# Reading an antibody interface on a pentapeptide repeat protein

The target is a pentapeptide repeat-containing protein, or possibly one domain of it, from an uncultured Cetobacterium species.

Target sequence: MYIGIEIFDKEIKKETYIEKNIIQSYFENCKFIEVNFIDCIFEDIIFENSTINLTKFNGCKFDNVKFKNCEIVGVNFSELSKFILDFSLEGTLIKYCTFIKLDLKKLKFIRNIIEETSFEECNMKEIIMENNKFKEVYFKNCDMRKGNFKDCSNLQVNPLNNNLKNAIFSLDSGILILKELGIKIEN

Starting antibody Fv: VH: DVQLVESGGGLVQPGGSRKLSCSASGFTFDEYQMHWVRQAPEKGLEWVAYIESFRGFAYYADTVKGRFTISRDDPKNTLFLQMTSLRSEDTAMYYCVRVDPFGSDGDKYFWGQGTTLTVSS VL: DIVMTQATSSVPVTPGESVSISCRSSKSVERPFGESRLYWFLQRPGQSPQLLIYRASNRASGVPDRFSGSGSGTAFTLTISRLEAEDVGVYYCMQGAGVPRTFGAGTKLELK

A model of the two together, with the target as the first chain:
């Protein structure tokens, strides 16, 4: 049980933590490299200006976890417990990550750079995904109804595979959606 | 009852070494952040170091960095301060302090009675 | 390092009066899960310090309600109403927001 821990400027590498509860804790300018969390609980956590690299969260619960100005690389979010899943991504690089069969309803992913990442079979209803920059990001069989995708760049979503009813897109994203249908747009 | 009992002080020559101990009882030691705070004779309080419960990560005041090492032995409920290259400026009362940094029911600073270190020829 | 400044080093006091002690920090002491990470300690003569106020405005257990803390960001005040003779000693502010932790130089209350 870890409550109220505050860690600054430290690296955690190739460690395994099993069934640990981490509560009301803050990590700033930390690096988690090839760390293995198994069945851990993260409750009221802020990661700021930190790196999460090739780290596993198998069976872990995220209850009010915030990533601010972080780099998250090579993380399979699909391994998280689906019973308690509440986190946010702000100003963060997300690269080589996977989101499969997750309930992301109403979560906030804002001002991020998202690259080489897939969202498959996710509930993304009412998700707030404003001001994100995308590169080689794929959405397959996601429910994105009423999602807010305003001011995103390079957001490519196939409307035949994903439910976009009442989702908000900027004009540039709307053009990319039409191109996914095979429509050629010329000025 | 929460108790913190410091020991290991006394007279040490400049350049010498000393290890202070703090024995803890009455609470779950391995869940708490632990600190050393010192007070030179007739001077104010100066924070020295703290050690987290997680991974034993430690942080030091600039005045002691490189010379002092804080450590903890959680099975024995004991906090340590290993001091080397001691100077006359290190002469002080050294307090062990338990800190619970979370929430309205646990953010408390609990102080021991202190142990006196005198660095003098 | 966050520098903590208590501008007044000594204040002569009379029982029954109200007294305010100020503390300023060189940087904000706000933290995500706590309010301001600003603490007030009293050290009576010959004793270990004792916590009075945590997170700028919360009284520690057993501390009389004549002690109150206020402020945020970089400026903080400890107020003692209806001061009693037992309240003499040295009052320290401390920040718990950054590393290293730092104390103010102290403000001594002494009877006139």
């Amino acid at each position: 049980m870890y409550i109220g821990i505050e860690i600054f400027d430290k690296e955690i590498k190739k460690e395994t933590y099993i069934e640990k509860n981490i509560i009301q804790s803050y990590f700033e300018n930390c690096k988690f490299i090839e760390v293995n969390f198994i069945d851990c609980i993260f409750e009221d956590i802020i990661f700021e200006n930190s790196t999460i690299n090739l780290t596993k969260f198998n069976g872990c619960k995220f209850d009010n976890v915030k990533f601010k100005n972080c780099e998250i690389v090579g993380v399979n979010f699909s391994e998280l417990s689906k019973f308690i899943l509440d986190f946010s991504l702000e100003g963060t690089l997300i690269k080589y990550c996977t989101f499969i069969k997750l309930d992301l309803k109403k979560l906030k992913f804002i001002r991020n750079i998202i690259e080489e990442t897939s969202f498959e079979e996710c509930n993304m209803k009412e998700i707030i995904m404003e001001n994100n920059k995308f590169k080689e990001v794929y959405f397959k069989n996601c429910d994105m109804r009423k999602g807010n995708f305003k001011d995103c760049s390079n957001l490519q979503v196939n409307p035949l595979n994903n439910n976009l009813k009442n989702a908000i897109f900027s004009l540039d994203s709307g053009i990319l959606i039409l191109k996914e249908l095979g429509i050629k747009i010329e000025n | 009852d929460v108790q913190l009992v410091e020991s290991g002080g006394g007279l040490v020559q400049p350049g010498g070494s000393r290890k202070l101990s703090c024995s803890a009882s009455g609470f779950t030691f391995d869940e708490y952040q632990m600190h050393w705070v010192r007070q030179a004779p007739e001077k104010g309080l100066e924070w020295v170091a703290y050690i987290e419960s997680f991974r034993g990560f430690a942080y030091y005041a600039d005045t002691v960095k490189g010379r002092f090492t804080i450590s903890r032995d959680d099975p024995k409920n004991t906090l340590f301060l290993q001091m080397t290259s001691l100077r006359s400026e290190d002469t002080a009362m050294y307090y062990c302090v338990r800190v619970d940094p979370f929430g309205s029911d646990g953010d408390k600073y609990f102080w021991g009675q202190g142990t006196t270190l005198t660095v003098s020829s | 390092d966050i520098v903590m400044t208590q501008a007044t080093s000594s204040v002569p006091v009379t029982p029954g009066e109200s007294v305010s002690i100020s503390c300023r920090s060189s940087k904000s002491v706000e933290r995500p899960f706590g309010e301001s990470r600003l603490y007030w300690f009293l050290q009576r003569p010959g004793q270990s310090p004792q916590l009075l106020i945590y997170r700028a405005s919360n009284r520690a257990s057993g501390v009389p309600d004549r002690f109150s803390g206020s402020g945020s960001g970089t400026a903080f005040t400890l107020t003692i109403s209806r001061l009693e003779a037992e309240d003499v000693g040295v009052y320290y502010c401390m920040q718990g927001a950054g590393v290293p932790r730092t104390f103010g130089a102290g403000t001594k209350l002494e009877l006139k």

The site lies mainly near the target's N-terminus. Its strands offer hydrophobic and aromatic side chains (Ile7, Phe8, Ile12, Tyr17, Tyr26) alongside charged ones (Glu6, Lys10, Glu15), while loops supply Met1 through Ile5 and Gln24.

H: and L: mark the antibody's heavy and light chains, each numbered sequentially; residues without a prefix belong to the target. Each design is made from and compared with the baseline, the best design so far. All structures and binding changes here come from computation, not from experiment.

## Design 1

What do H:F57L, H:F102N and L:F33Y do together? H:Phe57 rests on Ile7, Lys10 and Ile12, and H:Phe102 on Ile3, Gly4 and Gln24. L:Phe33 contacts Gln24, Ser25 and Asp44 through Ile46.

Prediction: Binding is greatly reduced, and the starting antibody remains the baseline. No reliable pose emerges. Removing two rings and adding a hydroxyl to a third may disturb too much packing at once.

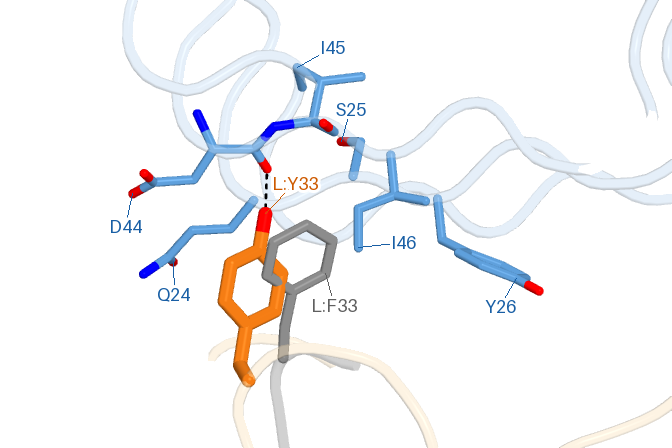
L:F33Y near Gln24, Asp44 and Ile46, with the old side chain in gray, the new one in orange and target residues in blue. The close-ups each come from a single predicted structure, whose polar contacts are dashed; the text follows the consensus of the predictions, so the two can differ.

## Design 2

How does the antibody respond to H:F54L and H:D100Q? H:Phe54 sits among Tyr2, Ile5, Ile7, Ile12 and Tyr17, while H:Asp100 has no lasting target contact.

Prediction: The modelled interaction gets stronger, and both substitutions enter the baseline. H:Leu54 packs against Tyr2, Ile5 and Ile22, and H:Gln100 grazes Ile3. H:Glu31 and H:Tyr50 gain hydrogen bonds to the backbones of Met1 and Glu6, although L:Arg31 loses its salt bridge to Glu6. Leucine preserves hydrophobic character, and shedding a negative charge may help near an acidic target residue, but the two effects cannot be separated.

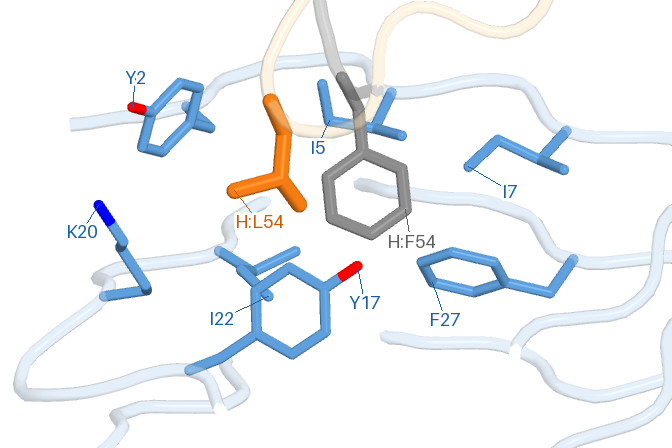
H:F54L among Tyr2, Ile5, Ile7, Tyr17 and Ile22.

## Design 3

What follows from H:P101L, H:F102G and L:S36N? H:Pro101 only brushes Gly4 and Glu6, H:Phe102 lies against Gly4 and Gln24, and L:Ser36 makes no steady contact.

Prediction: These substitutions are predicted to boost binding, and all three are kept. H:Leu101 packs on Gly4 and Glu6 and forms a backbone-to-backbone hydrogen bond with Gly4. H:Gly102 makes little contact and L:Asn36 none that lasts, but the backbone of H:Gly103 now bonds to Gln24, and L:Arg31 regains Glu6. Unlike proline, leucine has a backbone NH to donate, and a neighboring glycine may help CDR-H3 settle against the target.

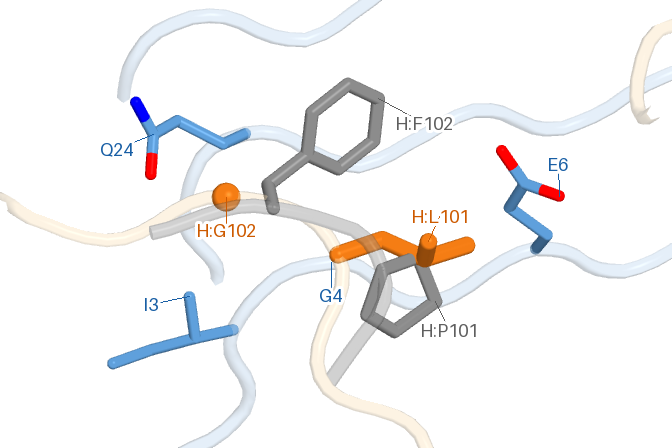
H:P101L and H:F102G beside Ile3, Gly4, Glu6 and Gln24.

## Design 4

What is the effect of H:G102R with L:V99I? H:Gly102 lightly touches Ile3 and Gln24, and L:Val99 packs against Phe8.

Prediction: Binding is essentially unchanged, so the baseline stays. L:Ile99 still meets Phe8, while H:Arg102 forms a salt bridge with Glu6 and leans on Gln24. However, L:Arg31 trades Glu6 for Glu28, and the CDR-H3 hydrogen bonds to Gly4 and Gln24 disappear. The new salt bridge seems to replace existing interactions instead of adding to them.

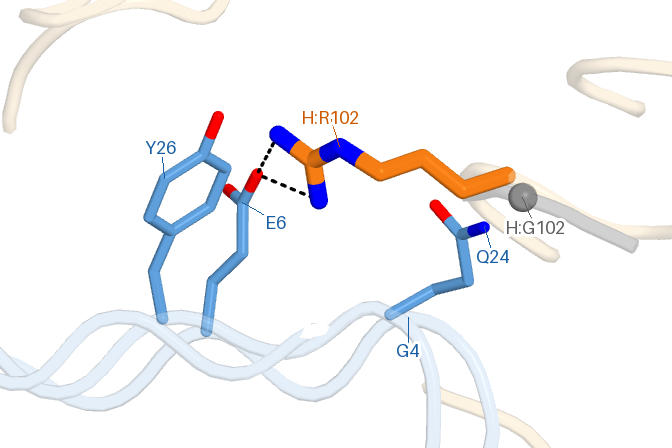
H:G102R with Gly4, Glu6, Gln24 and Tyr26.

## Design 5

Where do H:L54F and L:E35D lead? H:Leu54 now contacts Tyr2, Ile5, Ile7 and Tyr17, and L:Glu35 has no stable partner on the target.

Prediction: Binding is improved, and this design becomes the baseline. H:Phe54 packs on Tyr2, Ile5, Ile12 and Tyr17, while L:Asp35 makes no steady contact. H:Glu52 picks up Ile7, and H:Arg55 exchanges its Glu15 salt bridge for a hydrogen bond to Tyr17. The ring may fill this hydrophobic patch well. Since the reverse substitution also accompanies a predicted gain in Design 2, the partner substitutions or the altered CDR-H3 probably matter too.

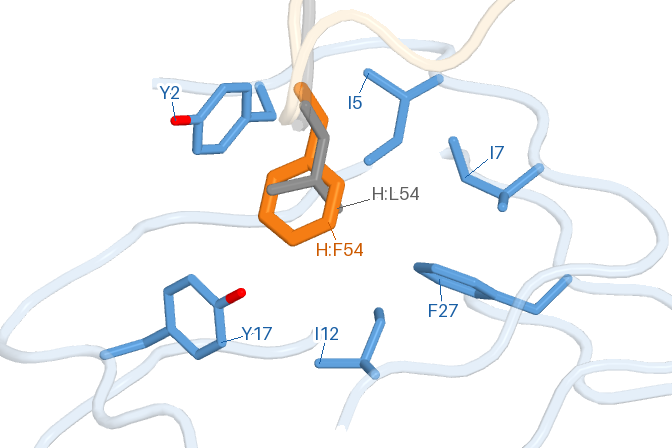
H:L54F surrounded by Tyr2, Ile5, Ile7, Ile12 and Tyr17.

## Design 6

How do H:R55G, H:F57S and H:G102R fare? H:Arg55 hydrogen-bonds to Tyr17, H:Phe57 covers Ile7, Lys10 and Ile12, and H:Gly102 skims Ile3 and Gln24.

Prediction: The modelled interaction gets much weaker, and the baseline holds. H:Gly55 hardly reaches Tyr17, H:Ser57 keeps only Lys10, and H:Tyr50 loses its bond to Glu6. H:Arg102 hydrogen-bonds to Gln24. Because that arginine is tolerated in Design 4, the shrunken CDR-H2 side chains are the likelier cause.

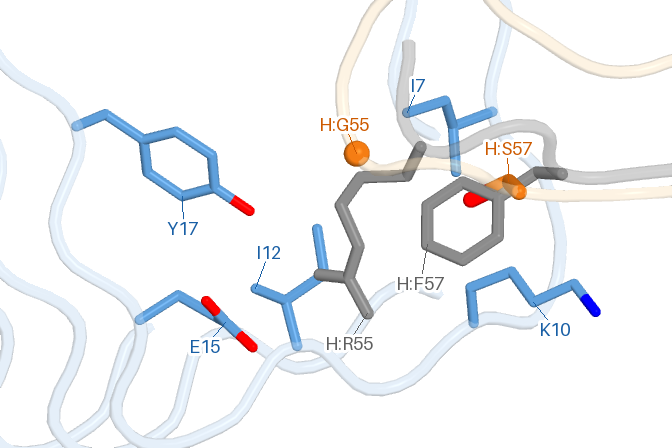
H:F57S and H:R55G near Ile7, Lys10, Ile12, Glu15 and Tyr17.

## Design 7

What happens with H:Y50L, H:F54W and H:Y59K? H:Tyr50 hydrogen-bonds to the Glu6 backbone, and H:Phe54 occupies the patch around Tyr2 and Tyr17. H:Tyr59 packs on Ile7, Phe8 and Lys10 and bonds to the Phe8 backbone.

Prediction: The combination is expected to hurt binding badly and is dropped. H:Trp54 extends its contacts to Ile7 and Phe27, but H:Leu50 loses steady contact and H:Lys59 only grazes Phe8. The larger ring apparently cannot make up for two tyrosines that grip the strand's backbone.

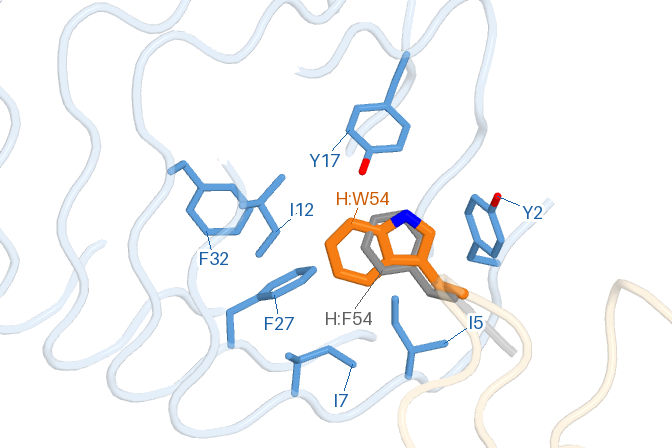
H:F54W with Tyr2, Ile5, Ile7, Ile12, Tyr17 and Phe27.

## Design 8

What comes of H:Y50K, H:F54Y and L:R101S? H:Tyr50 bonds to the backbone of Glu6, L:Arg101 pairs with its charge, and H:Phe54 contacts Tyr2, Ile5, Ile12 and Tyr17.

Prediction: Binding is reduced, and none of these is kept. H:Tyr54 gains a hydrogen bond to Tyr17 as H:Arg55 loses its own. H:Lys50 makes only faint contact with Glu6 and Phe8, and L:Ser101 has no steady partner. Loosening the hold on Glu6 is a plausible cause, and lysine's positive charge does not appear to compensate.

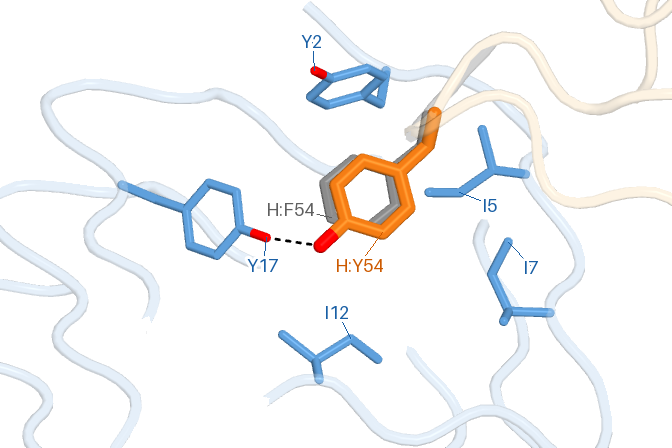
H:F54Y alongside Tyr2, Ile5, Ile7, Ile12 and Tyr17.

## Design 9

How do H:G103T and L:F33D affect the interface? The H:Gly103 backbone bonds to Gln24, and L:Phe33 now rests on Lys66.

Prediction: Binding stays about level, and the baseline is retained. H:Thr103 brushes Ile3 and Gln24 without the hydrogen bond, and L:Asp33 lies against Ile46. Neither the ring nor that bond seems essential here, although opposing effects could cancel.

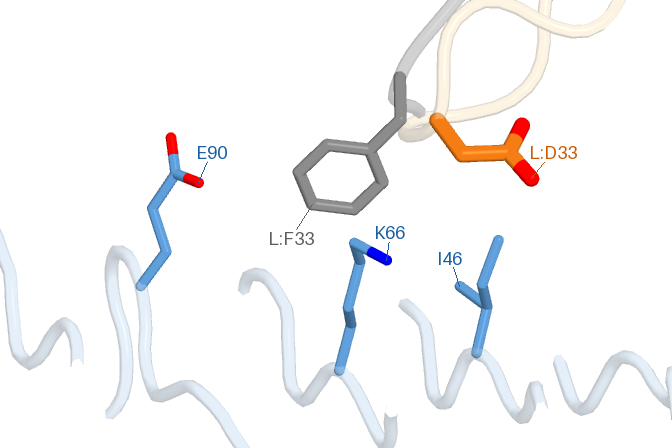
L:F33D near Ile46, Lys66 and Glu90.

## Design 10

What results from H:F54S and L:A97L? H:Phe54 packs on Tyr2, Ile5, Ile12 and Tyr17, whereas L:Ala97 just reaches Phe8.

Prediction: The pair is predicted to diminish binding sharply and is set aside. H:Ser54 retains only Tyr2, and both H:Glu52 and H:Tyr59 lose Ile7. L:Leu97 touches Phe8 as lightly as alanine does. A small polar side chain at H:54 probably leaves the hydrophobic patch unfilled.

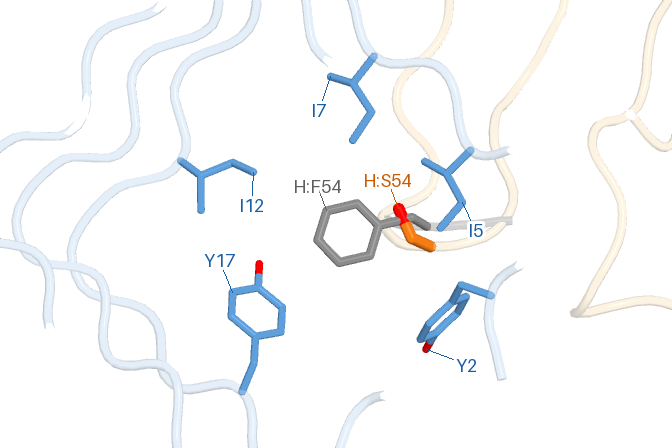
H:F54S facing Tyr2, Ile5, Ile7, Ile12 and Tyr17.

## Design 11

What do H:E31M, H:E52R and L:R31W bring? H:Glu31 grazes Met1. H:Glu52 lies along Ile5, Glu6 and Ile7 and bonds to the Glu6 backbone, while L:Arg31 forms a salt bridge with Glu6 and packs on Tyr26.

Prediction: Binding is greatly reduced, leaving the baseline in place. The complex has no trustworthy pose, so the cause is uncertain. Arginine cannot accept a backbone hydrogen bond as glutamate can, and tryptophan cannot form a salt bridge.

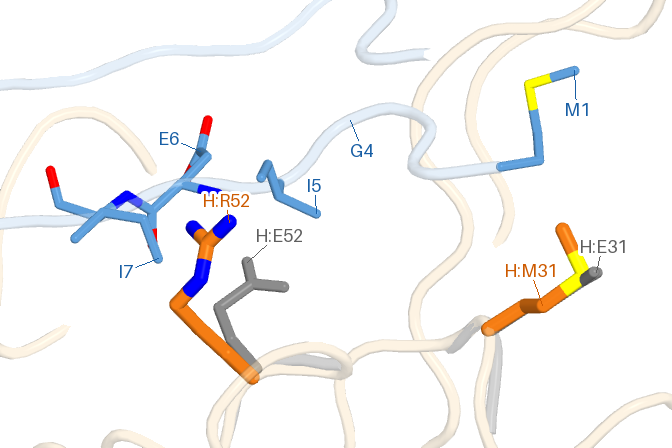
H:E52R and H:E31M overlaid on the baseline pose, with Met1, Ile5, Glu6 and Ile7.

## Design 12

How does H:F57V combine with H:L101M? H:Phe57 spans Ile7, Lys10 and Ile12. H:Leu101 contacts Gly4 and Glu6, with a backbone hydrogen bond to Gly4.

Prediction: The modelled interaction gets weaker, so neither substitution carries forward. H:Val57 reaches only Lys10, and H:Met101 keeps only its packing on Gly4, although H:Gln33 gains hydrogen bonds to Gly4 and Glu6. Valine is hydrophobic but seems too short to cover the two isoleucines, and the change at H:101 may add to the cost.

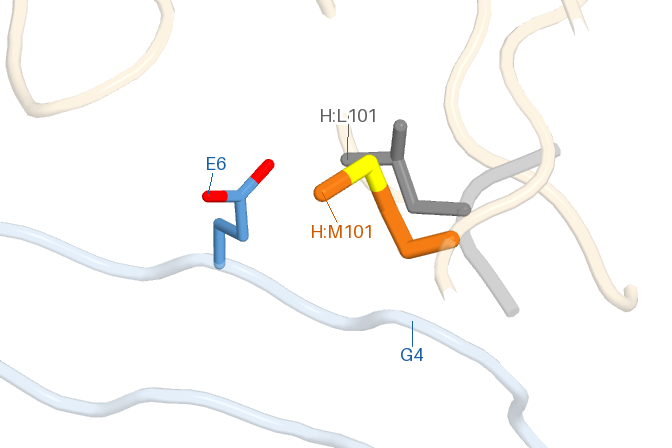
H:L101M beside Gly4 and Glu6.

## Design 13

What if H:G102D and H:G103D are introduced? H:Gly102 sits lightly on Ile3 and Gln24, and H:Gly103 bonds to Gln24 through its backbone.

Prediction: These substitutions are expected to hurt binding, and the baseline stands. H:Asp102 grazes Gln24. H:Asp103 keeps the hydrogen bond and packs on Gln24, but it lies near Asp44, while H:Glu52 comes close to the charge of Glu6. Repulsion between acidic groups is a likely explanation, perhaps along with lost glycine flexibility.

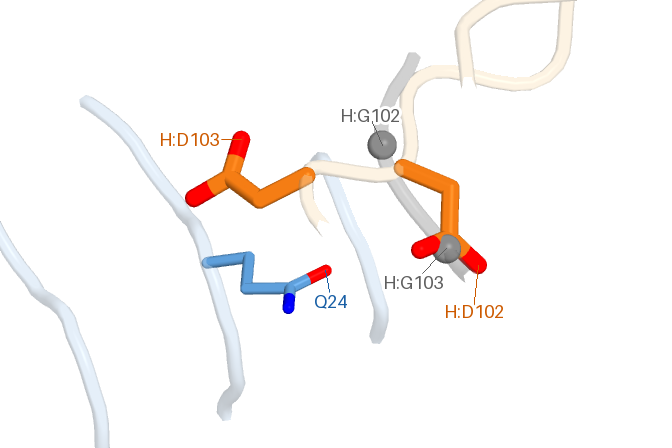
H:G102D and H:G103D beside Gln24, with the baseline overlaid on the new pose.

## Design 14

How does the complex respond to H:F57V, H:G102R and L:G98Q? H:Phe57 rests on Ile7, Lys10 and Ile12. H:Gly102 makes slight contact with Ile3 and Gln24, as L:Gly98 does with Phe8.

Prediction: Binding falls steeply, and the design is discarded. No dependable pose shows why. Valine may again leave the isoleucines uncovered, and the drop is larger than in Design 12, so replacing the glycines may cost something too.

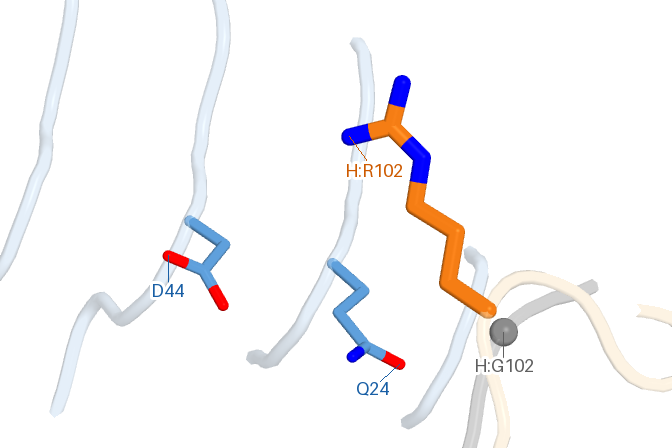
H:G102R near Gln24 and Asp44.

## Design 15

What follows from H:S53K and L:R101E? H:Ser53 brushes Tyr2 and Ile5, and L:Arg101 forms a salt bridge with Glu6.

Prediction: The modelled interaction gets far weaker, and the baseline is unaltered. The pose is too uncertain to assign contacts. Glutamate at L:101 would turn attraction to Glu6 into repulsion, and lysine may fit poorly beside the hydrophobic patch.

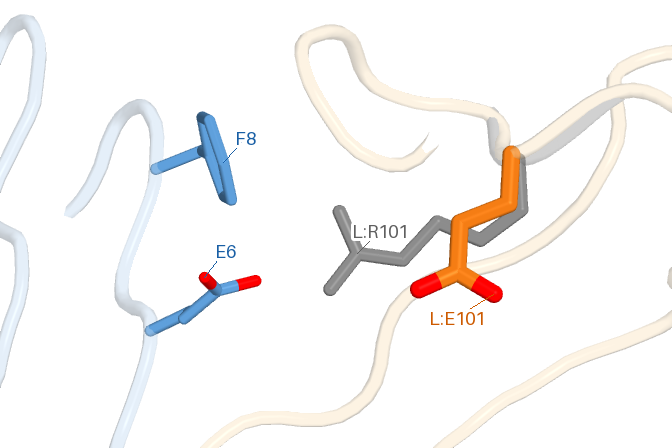
L:R101E overlaid on the baseline pose, with Glu6 and Phe8.

## Design 16

What do H:F57R and L:P32V do? H:Phe57 packs against Ile7, Lys10 and Ile12, and L:Pro32 against Lys68.

Prediction: They are predicted to diminish binding severely and are not adopted. Without a credible pose, the reasons are tentative. Arginine would put a positive charge beside Lys10 and two isoleucines, and losing proline could reshape CDR-L1.

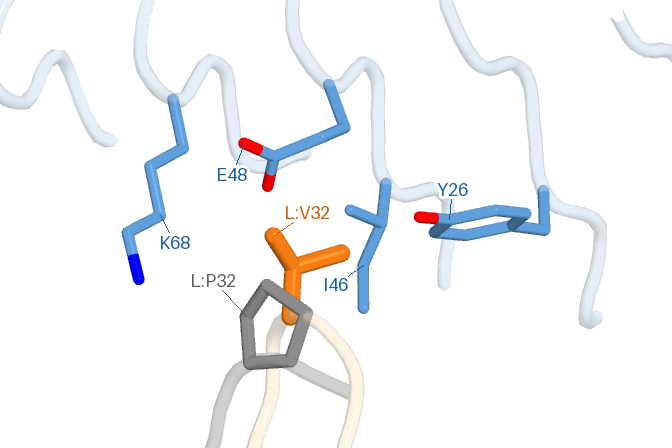
L:P32V overlaid on the baseline pose, with Tyr26, Ile46, Glu48 and Lys68.

## The resulting antibody

Design 5 is the best overall, with a confidently modelled interface and predicted binding far stronger than at the start. It carries H:D100Q, H:P101L, H:F102G, L:E35D and L:S36N, with H:54 back to phenylalanine.

Final sequence: VH: DVQLVESGGGLVQPGGSRKLSCSASGFTFDEYQMHWVRQAPEKGLEWVAYIESFRGFAYYADTVKGRFTISRDDPKNTLFLQMTSLRSEDTAMYYCVRVQLGGSDGDKYFWGQGTTLTVSS VL: DIVMTQATSSVPVTPGESVSISCRSSKSVERPFGDNRLYWFLQRPGQSPQLLIYRASNRASGVPDRFSGSGSGTAFTLTISRLEAEDVGVYYCMQGAGVPRTFGAGTKLELK

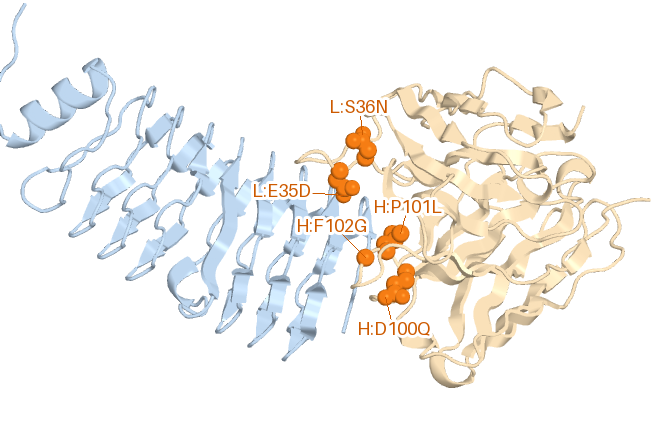
The whole final complex, with the target in pale blue, the antibody in pale orange and side chains that differ from the start as orange spheres.

## What this target wants

Every design changes several residues, so the preferences at individual positions are inferred.

The predictions favor a CDR-H2 that covers the target's hydrophobic surface. H:54 needs a substantial nonpolar side chain against Tyr2, Ile5 and Tyr17, with phenylalanine preferred in the final setting and leucine workable. H:57 favors phenylalanine over Ile7, Lys10 and Ile12, as every design replacing it has weaker predicted binding.

They also favor hydrogen bonds to the target's backbone: H:Tyr50 and H:Glu52 to Glu6, H:Tyr59 to Phe8, and H:Leu101 to Gly4, with a flexible glycine at H:102. The charge of Glu6 is best met by L:Arg31, L:Arg37 and L:Arg101, and a further arginine brings no clear gain. L:33 and L:99 appear more forgiving.

The predictions argue against small polar residues at H:54 or H:57, against losing the backbone-gripping tyrosines, and against new acidic side chains near Glu6 or Asp44.